Mutating a minibinder against a DUF6985 domain

Target, a DUF6985 domain-containing protein from Eubacteriales: MENICVDTVFGKMSYKHRWIKEQIITLFEKEWKVTIAAKAYSGKKITEEQRISYSSFMNREKEMQNIIAEELLSYISSEKLCIDNEIKSYEQLAKIVNPKTILFKQDGTTIVLFDSELDQEHGIAVKLFPEVAVGVQDLFL

Starting minibinder, 71 residues: GQEEEDDEAERRVERFLARLPPDSPERRELLRPFRLWIALLMSEALGSRRGRRAQAEALREVRRIVRRILQ

Backbone model:
């Protein structure tokens, strides 16, 4: 409860297993309230690599939005996760995937975690840094 | 407290994973329950209390696999 920091880049965060805060982001031309989580063990501070990745995400927000959408569309298609119809648009994406968390690991690795009705058991994740990849959440945690 | 114990456990498993060959079946086998445990810890950090039993089960599986690898 009393574990709070004000980081020069992340701003005010509270600690519970990770440094966390809530933040509104835009994906699929819609606003989402997500958790920003910076991985750190108890008593440890946010790393410079995490700060760099968070700043990069925020400074390139529109680019990141487009990358995430394109990777999800490609992933859903190539894995045939939605056999009944082809998912092609942001409106369709927004109905079937739900961004929940952006995780920043100590080395700056950045992963967006999604809940999805298409894979409720494993979820979907899009890694943005250091390189782009998409798959089930287990691959990236 | 429990949070400190969880952080210590996470650190120890990560150190152990770092010593395994990156593409070994042992590493892959260990990563699955470990990542589940981490996901459940993150869910708790967001205020959910559901999953405490699942957390314990995932951590027990992680520890079981570690012990088997070390024998």
């Amino acid at each position: 409860m009393e574990n709070i920091c004000v980081d020069t880049v992340f701003g005010k965060m509270s600690y519970k297993h990770r440094w966390i805060k809530e933040q509104i982001i835009t994906l699929f031309e819609k606003e989402w309230k997500v958790t920003i989580a910076a991985k750190a063990y108890s008593g440890k501070k946010i790393t410079e690599e995490q700060r760099i990745s968070y700043s990069s995400f925020m400074n390139r927000e529109k680019e990141m939005q487009n990358i995430i959408a394109e990777e999800l569309l490609s992933y859903i298609s190539s894995e045939k996760l939605c056999i009944d119809n082809e998912i092609k648009s942001y409106e369709q994406l927004a109905k079937i995937v739900n961004p929940k968390t952006i995780l920043f690991k100590q080395d700056g690795t950045t992963i967006v975690l999604f809940d999805s009705e298409l894979d409720q058991e494993h979820g979907i994740a899009v890694k943005l840094f250091p390189e782009v990849a998409v798959g089930v959440q287990d691959l990236f945690l | 407290g429990q949070e400190e114990e969880d952080d210590e456990a996470e650190r120890r498993v990560e150190r152990f994973l770092a010593r395994l060959p990156p593409d070994s079946p042992e590493r892959r086998e260990l990563l699955r329950p470990f990542r589940l445990w981490i996901a459940l810890l993150m869910s708790e950090a967001l205020g959910s209390r559901r999953g405490r039993r699942a957390q314990a089960e995932a951590l027990r599986e992680v520890r079981r696999i570690v012990r088997r690898i070390l024998q």

The target site is mostly loop. It includes Y15, K16, H17 and R18, the nearby K39, Y41 and S42, and a C-terminal stretch holding D138 and L141. The binder's helix 1 brings acidic side chains to the region around H17 and Y41, while helix 2 reaches H17 and the C-terminal stretch. All structures and binding effects here are computed, and none is measured. Mutations are always in the binder, and each step is compared with the parent, the best design up to that point.

Step 1 is E3L, which is predicted to leave binding about the same. In helix 1, E3 lies against target Y15 and H17 and hydrogen bonds to the H17 backbone. Leucine cannot make that bond and keeps only the Y15 contact, so the bond seems dispensable. The parent stays.

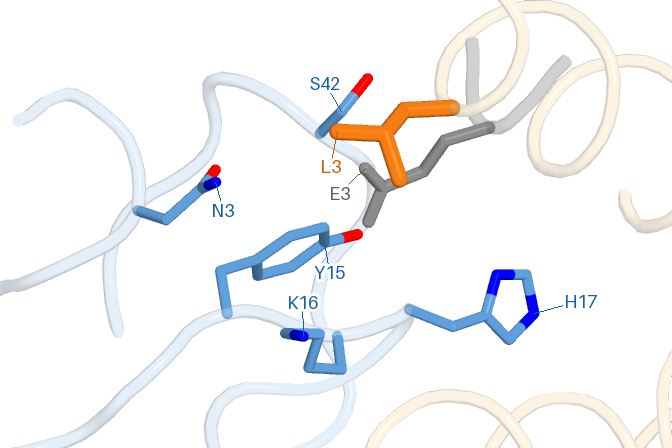
E3L beside target Y15 and H17, with the old side chain in gray, the new one in orange and target residues in blue. Dashes in these pictures mark polar contacts in a single prediction; only those that persist from model to model count as bonds in the text.

Step 2 checks E3N/L41D/A45H in silico; it looks like a downgrade and is dropped. The variant has no reliable placement on the target. In the parent, L41 in helix 2 rests on target H17, and loop residue A45 on target K16. A carboxylate in place of leucine could spoil that packing, but the three mutations cannot be judged separately.

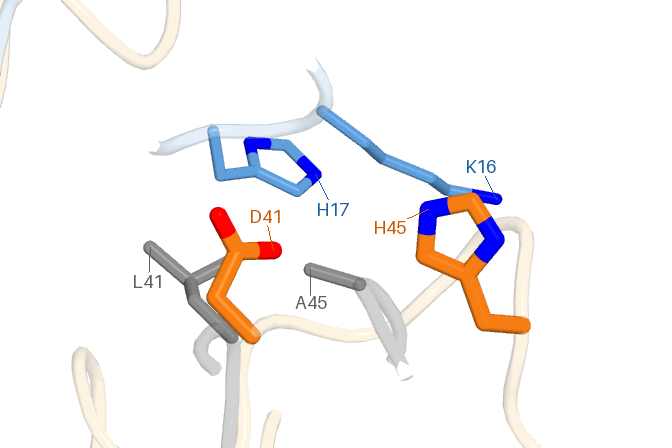
A45H and L41D near target K16 and H17, with the variant laid onto the parent's pose.

In step 3, carrying E3R, the modelled complex appears more stable than the parent's. Arginine gives up target Y15 and H17 and only grazes M1 and S42, and the binder shifts. Binder D7 trades its hydrogen bond to target Y15 for one to S42, E10 gains one to target H17, and L31 meets target D138. Binder D6 loses its packing on H17, and R35 its packing on D138. The benefit probably lies in this new seating more than in the arginine's own contacts. E3R is carried forward.

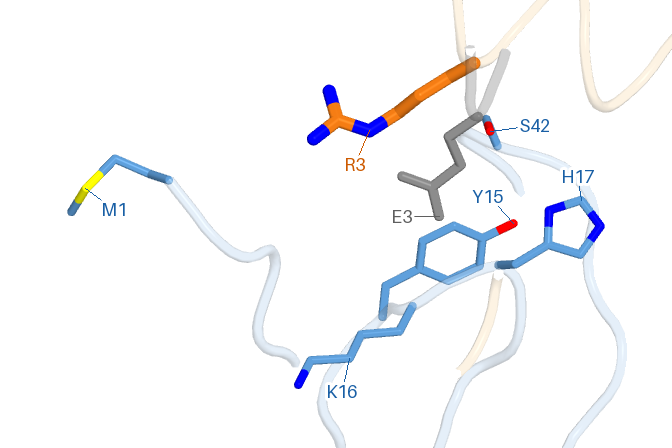
E3R with target M1, Y15, H17 and S42.

Step 4, variant E14S, gives a large loss in predicted affinity and no dependable pose. From helix 1, E14 forms a salt bridge with target K39 and a hydrogen bond with target Y41. Serine is uncharged and much shorter, so it likely cannot serve either partner. E14 stays.

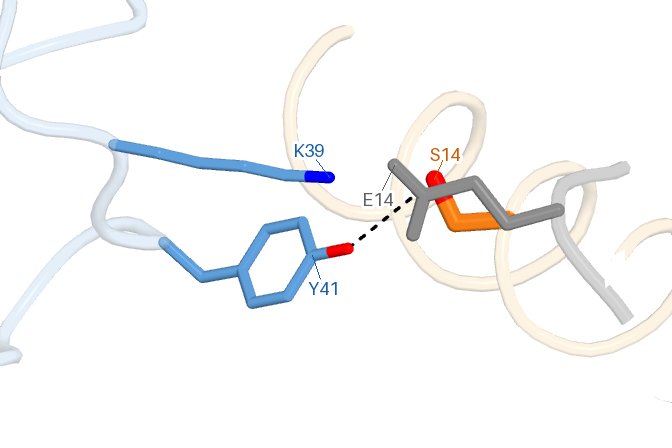
E14S with target K39 and Y41.

Step 5, E10P, is a steep predicted regression from the parent, again with the binding position unresolved. E10, a helical turn before E14, hydrogen bonds to target H17, pairs with target R18 and leans on target Y41. Proline removes the carboxylate and tends to break a helix, and either effect could account for the result. E10 stays.

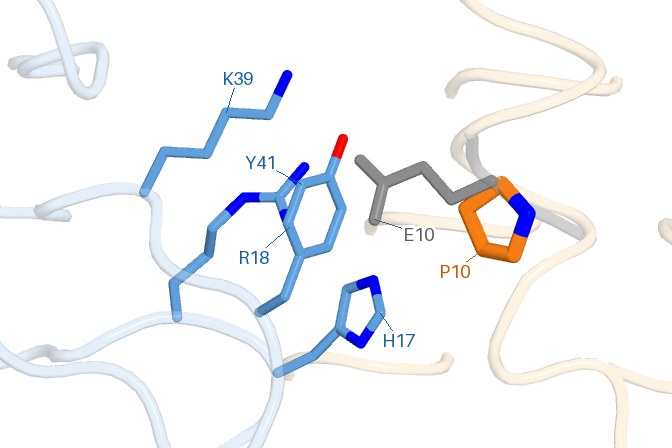
E10P laid onto the parent's pose, with target H17, R18, K39 and Y41.

Step 6 is L31A, which is predicted to help binding greatly. This helix 2 position touches target D138 both before and after. Binder F34 now packs against target L141 and R3 hydrogen bonds to target N3, while the salt bridges from binder R32 to target E121 and from R35 to D138 disappear. Plausibly a bulky, oily side chain is a poor neighbour for the aspartate, and a methyl group lets the helix settle. L31A joins E3R in the parent.

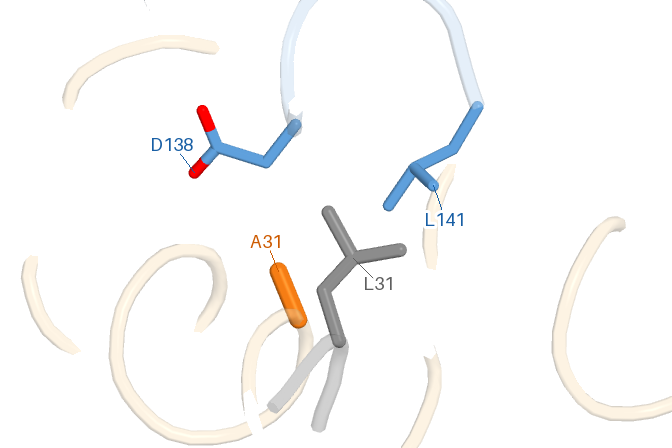
L31A with target D138 and L141.

Step 7 checks R11G/P22M/R35L in silico; it looks like a major downgrade, with no trustworthy pose. In the parent, R11 lies on target Y41 and loop residue P22 skims target L139. R35 hydrogen bonds to the target's E121 backbone and lies against H122, Q137 and L141. Leucine cannot donate that bond, and glycine removes the side chain on Y41 and may loosen helix 1. The blame cannot be apportioned, and none is kept.

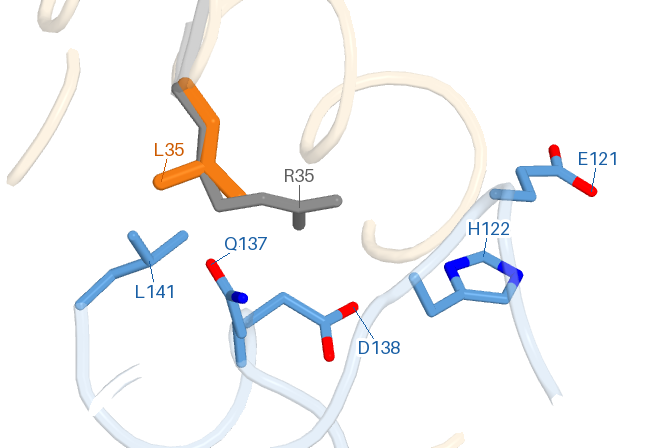
R35L laid onto the parent's pose, with target E121, H122, Q137, D138 and L141.

In step 8, carrying D7E, the modelled complex appears far less stable than the parent's. Like aspartate, the glutamate touches target Y41 and hydrogen bonds to target S42, backbone included. Binder R3 loses its bond to target N3, but R35 gains a hydrogen bond to target Q137 and a salt bridge to D138. These contacts do not explain so large a drop, though the extra methylene may fit poorly against the S42 loop. D7 stays.

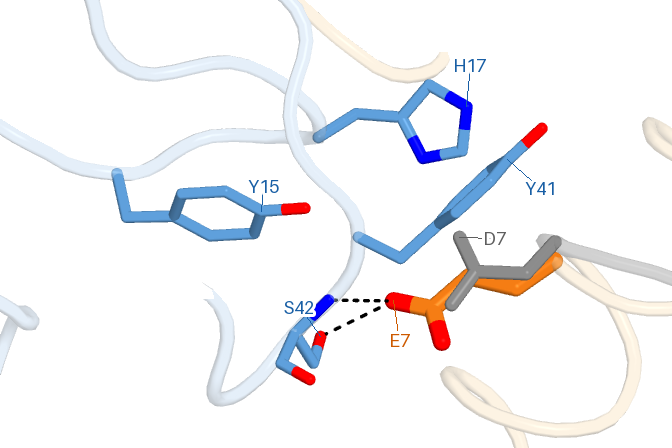
D7E with target Y15, H17, Y41 and S42.

Step 9, variant R3W, gives a large loss in predicted affinity. In this parent, R3 lies against target M1 and S42 and hydrogen bonds to target N3. Tryptophan merely brushes target H17 and S42, and a regained salt bridge from binder R32 to target E121 does not compensate. A flexible polar side chain seems to suit this edge better than a rigid ring. R3 stays.

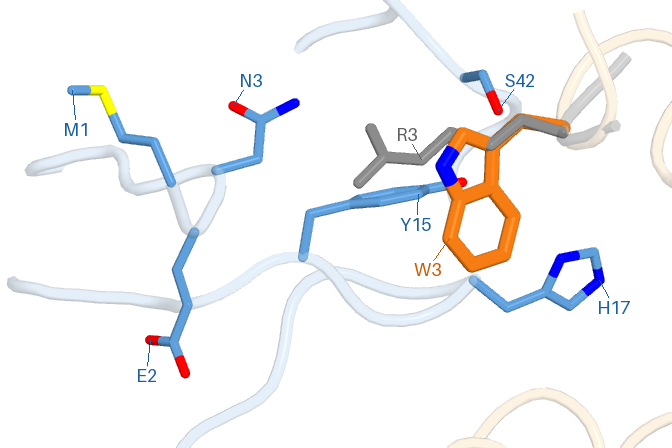
R3W with target M1, N3, H17 and S42.

Step 10, R11S/L41M/E44L, is a severe predicted regression, and the variant finds no convincing pose. It alters the packing of R11 on target Y41 and of L41 on target H17, and removes the charge that pairs loop residue E44 with target K16. Any of these could contribute, and the set is discarded.

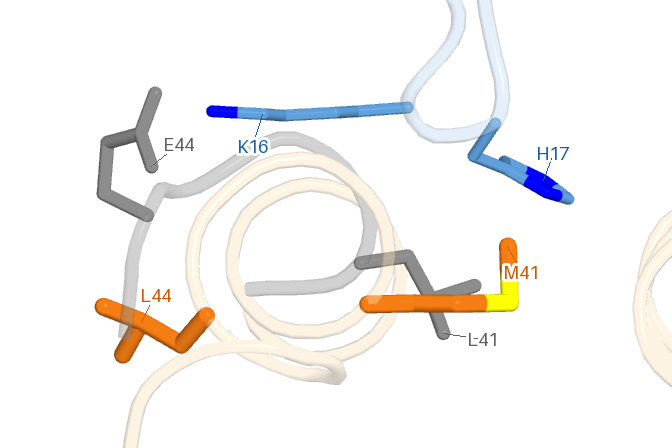
L41M and E44L laid onto the parent's pose, near target K16 and H17.

Step 11 is A9L, which is not expected to change binding appreciably. Neither residue at this helix 1 position makes a lasting contact with the target, which probably explains the tolerance. The salt bridge from binder R35 to target D138 returns without evident benefit. A9 stays.

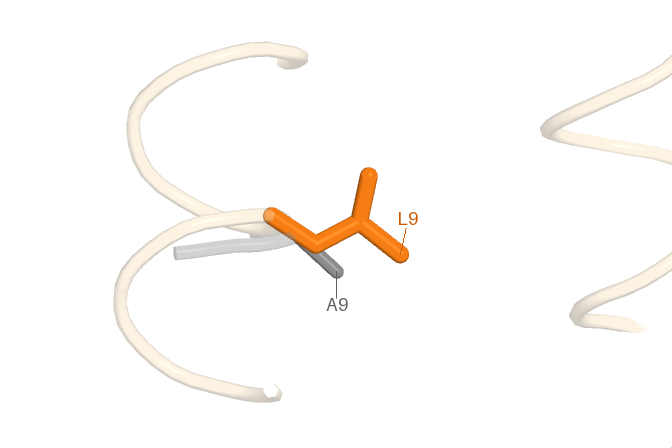
A9L, with no target residue close enough to be drawn.

Step 12 checks D7E/L17F/S43G in silico; it looks like a large downgrade, with the pose left uncertain. In the parent, L17 in helix 1 just reaches target L141, and loop residue S43 just reaches target K16. D7E was already very costly alone and could be enough here, so little can be inferred about the other two. The parent stays.

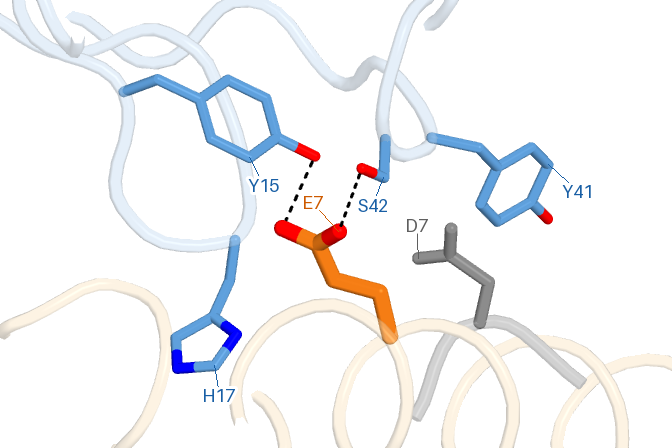
D7E from this variant, with target Y15, H17, Y41 and S42.

In step 13, carrying I38G, the modelled complex appears much less stable than the parent's. I38 in helix 2 packs against target H17, whereas glycine makes only a glancing contact with target R18. The binder moves: D7 lets go of target Y41 and the S42 backbone and bonds to H17, R3 loses target N3, and A45 meets target K16. The isoleucine's bulk apparently helps seat both helices, although glycine may also weaken helix 2 itself. I38 stays.

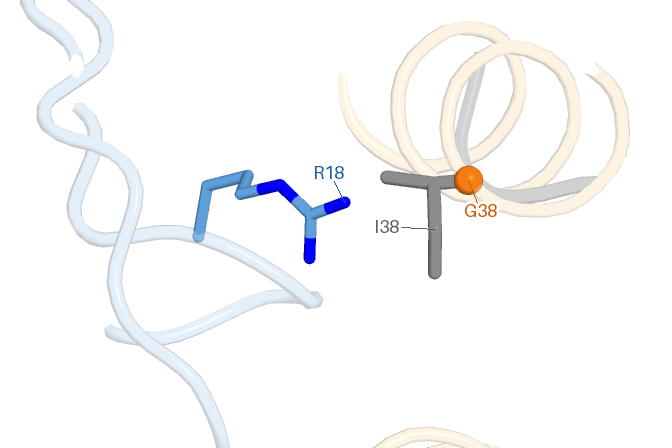
I38G near target R18, with the old binder laid onto the new pose.

Step 14, variant E44R, gives roughly equal predicted affinity. The charge reversal replaces a salt bridge to target K16 with faint contacts to target K16 and E22, while binder R35 again pairs with target D138. The K16 bridge thus seems expendable, which also makes its loss a less likely cause of the step 10 result. The parent keeps E44.

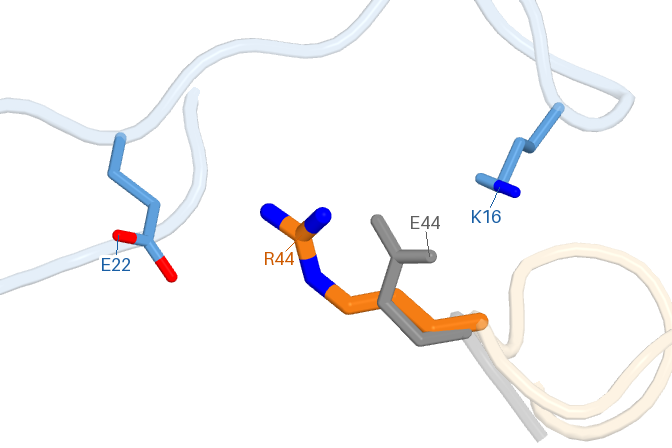
E44R with target K16 and E22.

Step 15, R3D/R27M/E44Q, is a large predicted regression with no credible pose. Aspartate replaces the arginine that bonds to target N3, and methionine cannot make the hydrogen bond from R27, in helix 2, to the target's D138 backbone. Glutamine removes the charge facing target K16. Since position 44 tolerated a reversal, the lost arginines are the likelier causes, but this variant isolates neither. It is dropped.

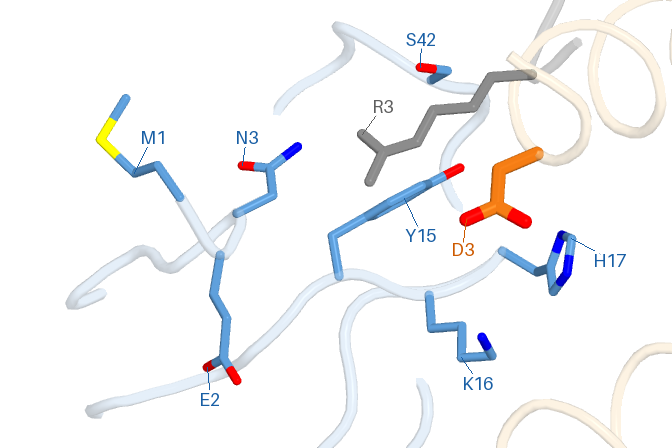
R3D with target M1, N3, H17 and S42.

Step 16 is D6N/A18R/F34Y, which is predicted to help binding. In helix 1, binder position 6 still only grazes target H17, and binder position 18 still has no consistent partner. Y34 packs against target L141 as phenylalanine did, keeping an aromatic ring on a hydrophobic side chain. The contacts do not explain the gain, and no single mutation can be credited. All three enter the parent.

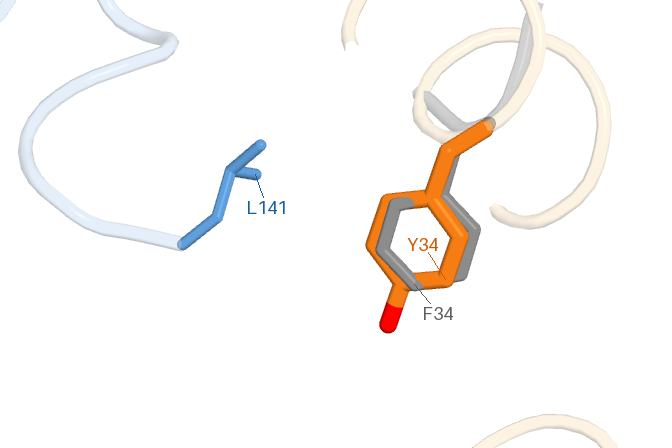
F34Y with target L141.

Step 17 checks E5L/E10D/L17I in silico; it looks like a heavy downgrade. The binder shifts, and R3 leaves target S42. D10 holds none of the glutamate's links to target H17, R18 and K39, and I17 loses the leucine's packing on target L141. L5 picks up only a light touch on target L139. Aspartate may be too short to reach the basic patch, consistent with a need for glutamate suggested by E10P, but its effect is not isolated here. The parent stays.

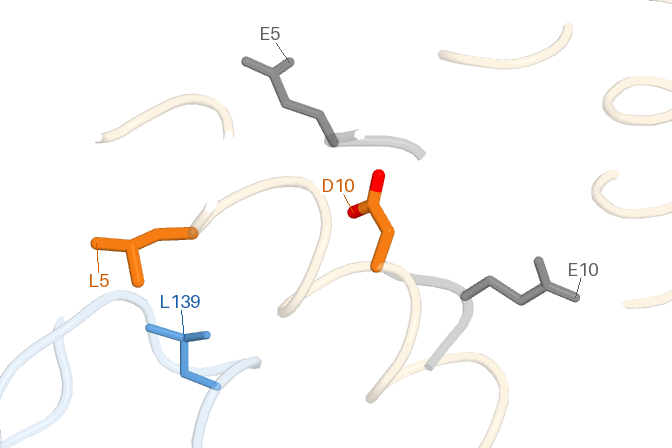
E10D and E5L with target L139, the old binder laid onto the new pose.

In step 18, carrying D7F/R32H/M42T, the modelled complex appears far less stable than the parent's and has no well-defined arrangement. Phenylalanine cannot reproduce the hydrogen bonds from D7 to target S42. In helix 2, shorter side chains replace R32, which lies on target E121, and M42, which lies on target R18. Position 7 is a suspect after D7E, though all three may matter. None is kept.

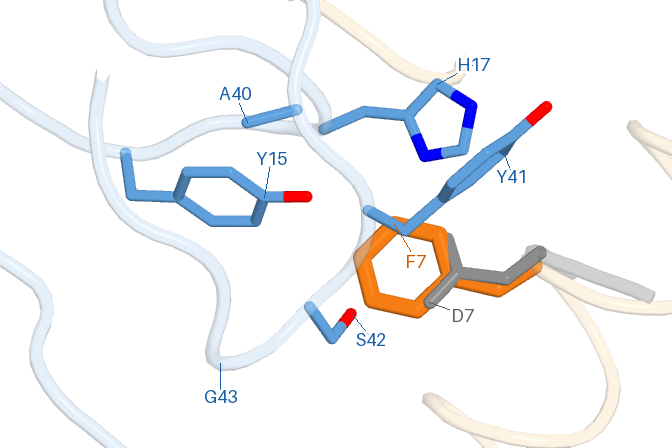
D7F laid onto the parent's pose, with target Y15, H17, Y41 and S42.

Step 19, variant S43A, gives a loss in predicted affinity. The serine's slight contact with target K16 disappears, which hardly explains the result. Its hydroxyl may help shape the loop after helix 2. S43 stays.

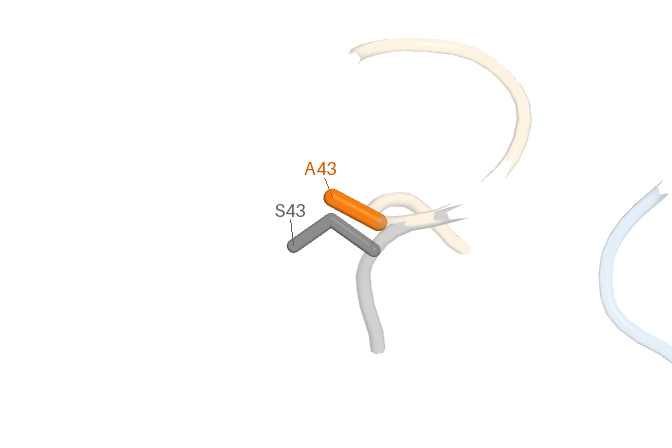
S43A, with no target residue near enough to be drawn.

The best design overall comes from step 16. It carries E3R/D6N/A18R/L31A/F34Y, has a confidently modelled interface and is predicted to bind far better than the start.

Final sequence: GQREENDEAERRVERFLRRLPPDSPERRELARPYRLWIALLMSEALGSRRGRRAQAEALREVRRIVRRILQ

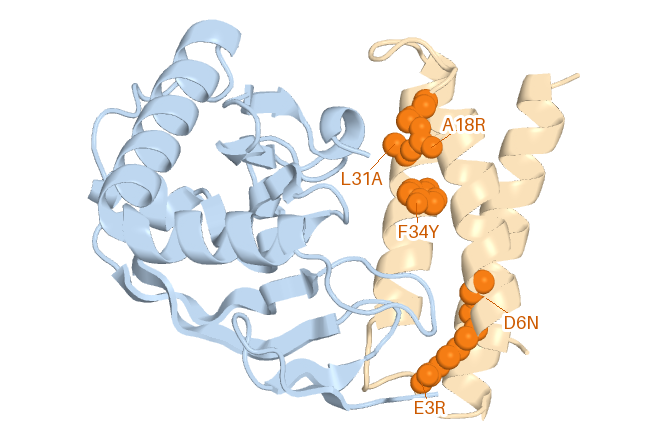
The final complex, with the target in pale blue, the binder in pale orange and side chains that differ from the start as orange spheres.

Against this target, the predictions favor an acidic face on helix 1 with side chains of the appropriate length: aspartate at binder position 7 for target S42, glutamate at 10 for target H17, R18 and K39, and glutamate at 14 for target K39 and Y41. Arginine is the best residue tried at position 3, near target S42 and the target's N-terminus.

On helix 2, they favor a small residue at 31 beside target D138 and hydrophobic bulk at 38 against target H17. The best model also places binder L17 and Y34 on target L141, R11 on target Y41, L41 on target H17 and M42 on target R18, with binder R27 and R35 bonding to the target backbone at D138 and E121. These were changed only in groups, so their individual importance is less certain.

The predictions argue against lengthening binder D7, replacing E10 with proline or E14 with serine, putting tryptophan at 3 or glycine at 38, and removing the hydroxyl at 43. Positions 9 and 44 tolerate the single substitutions tried. An extra salt bridge is no guarantee of better predicted binding: the one from binder R35 to target D138 comes and goes without tracking the outcome.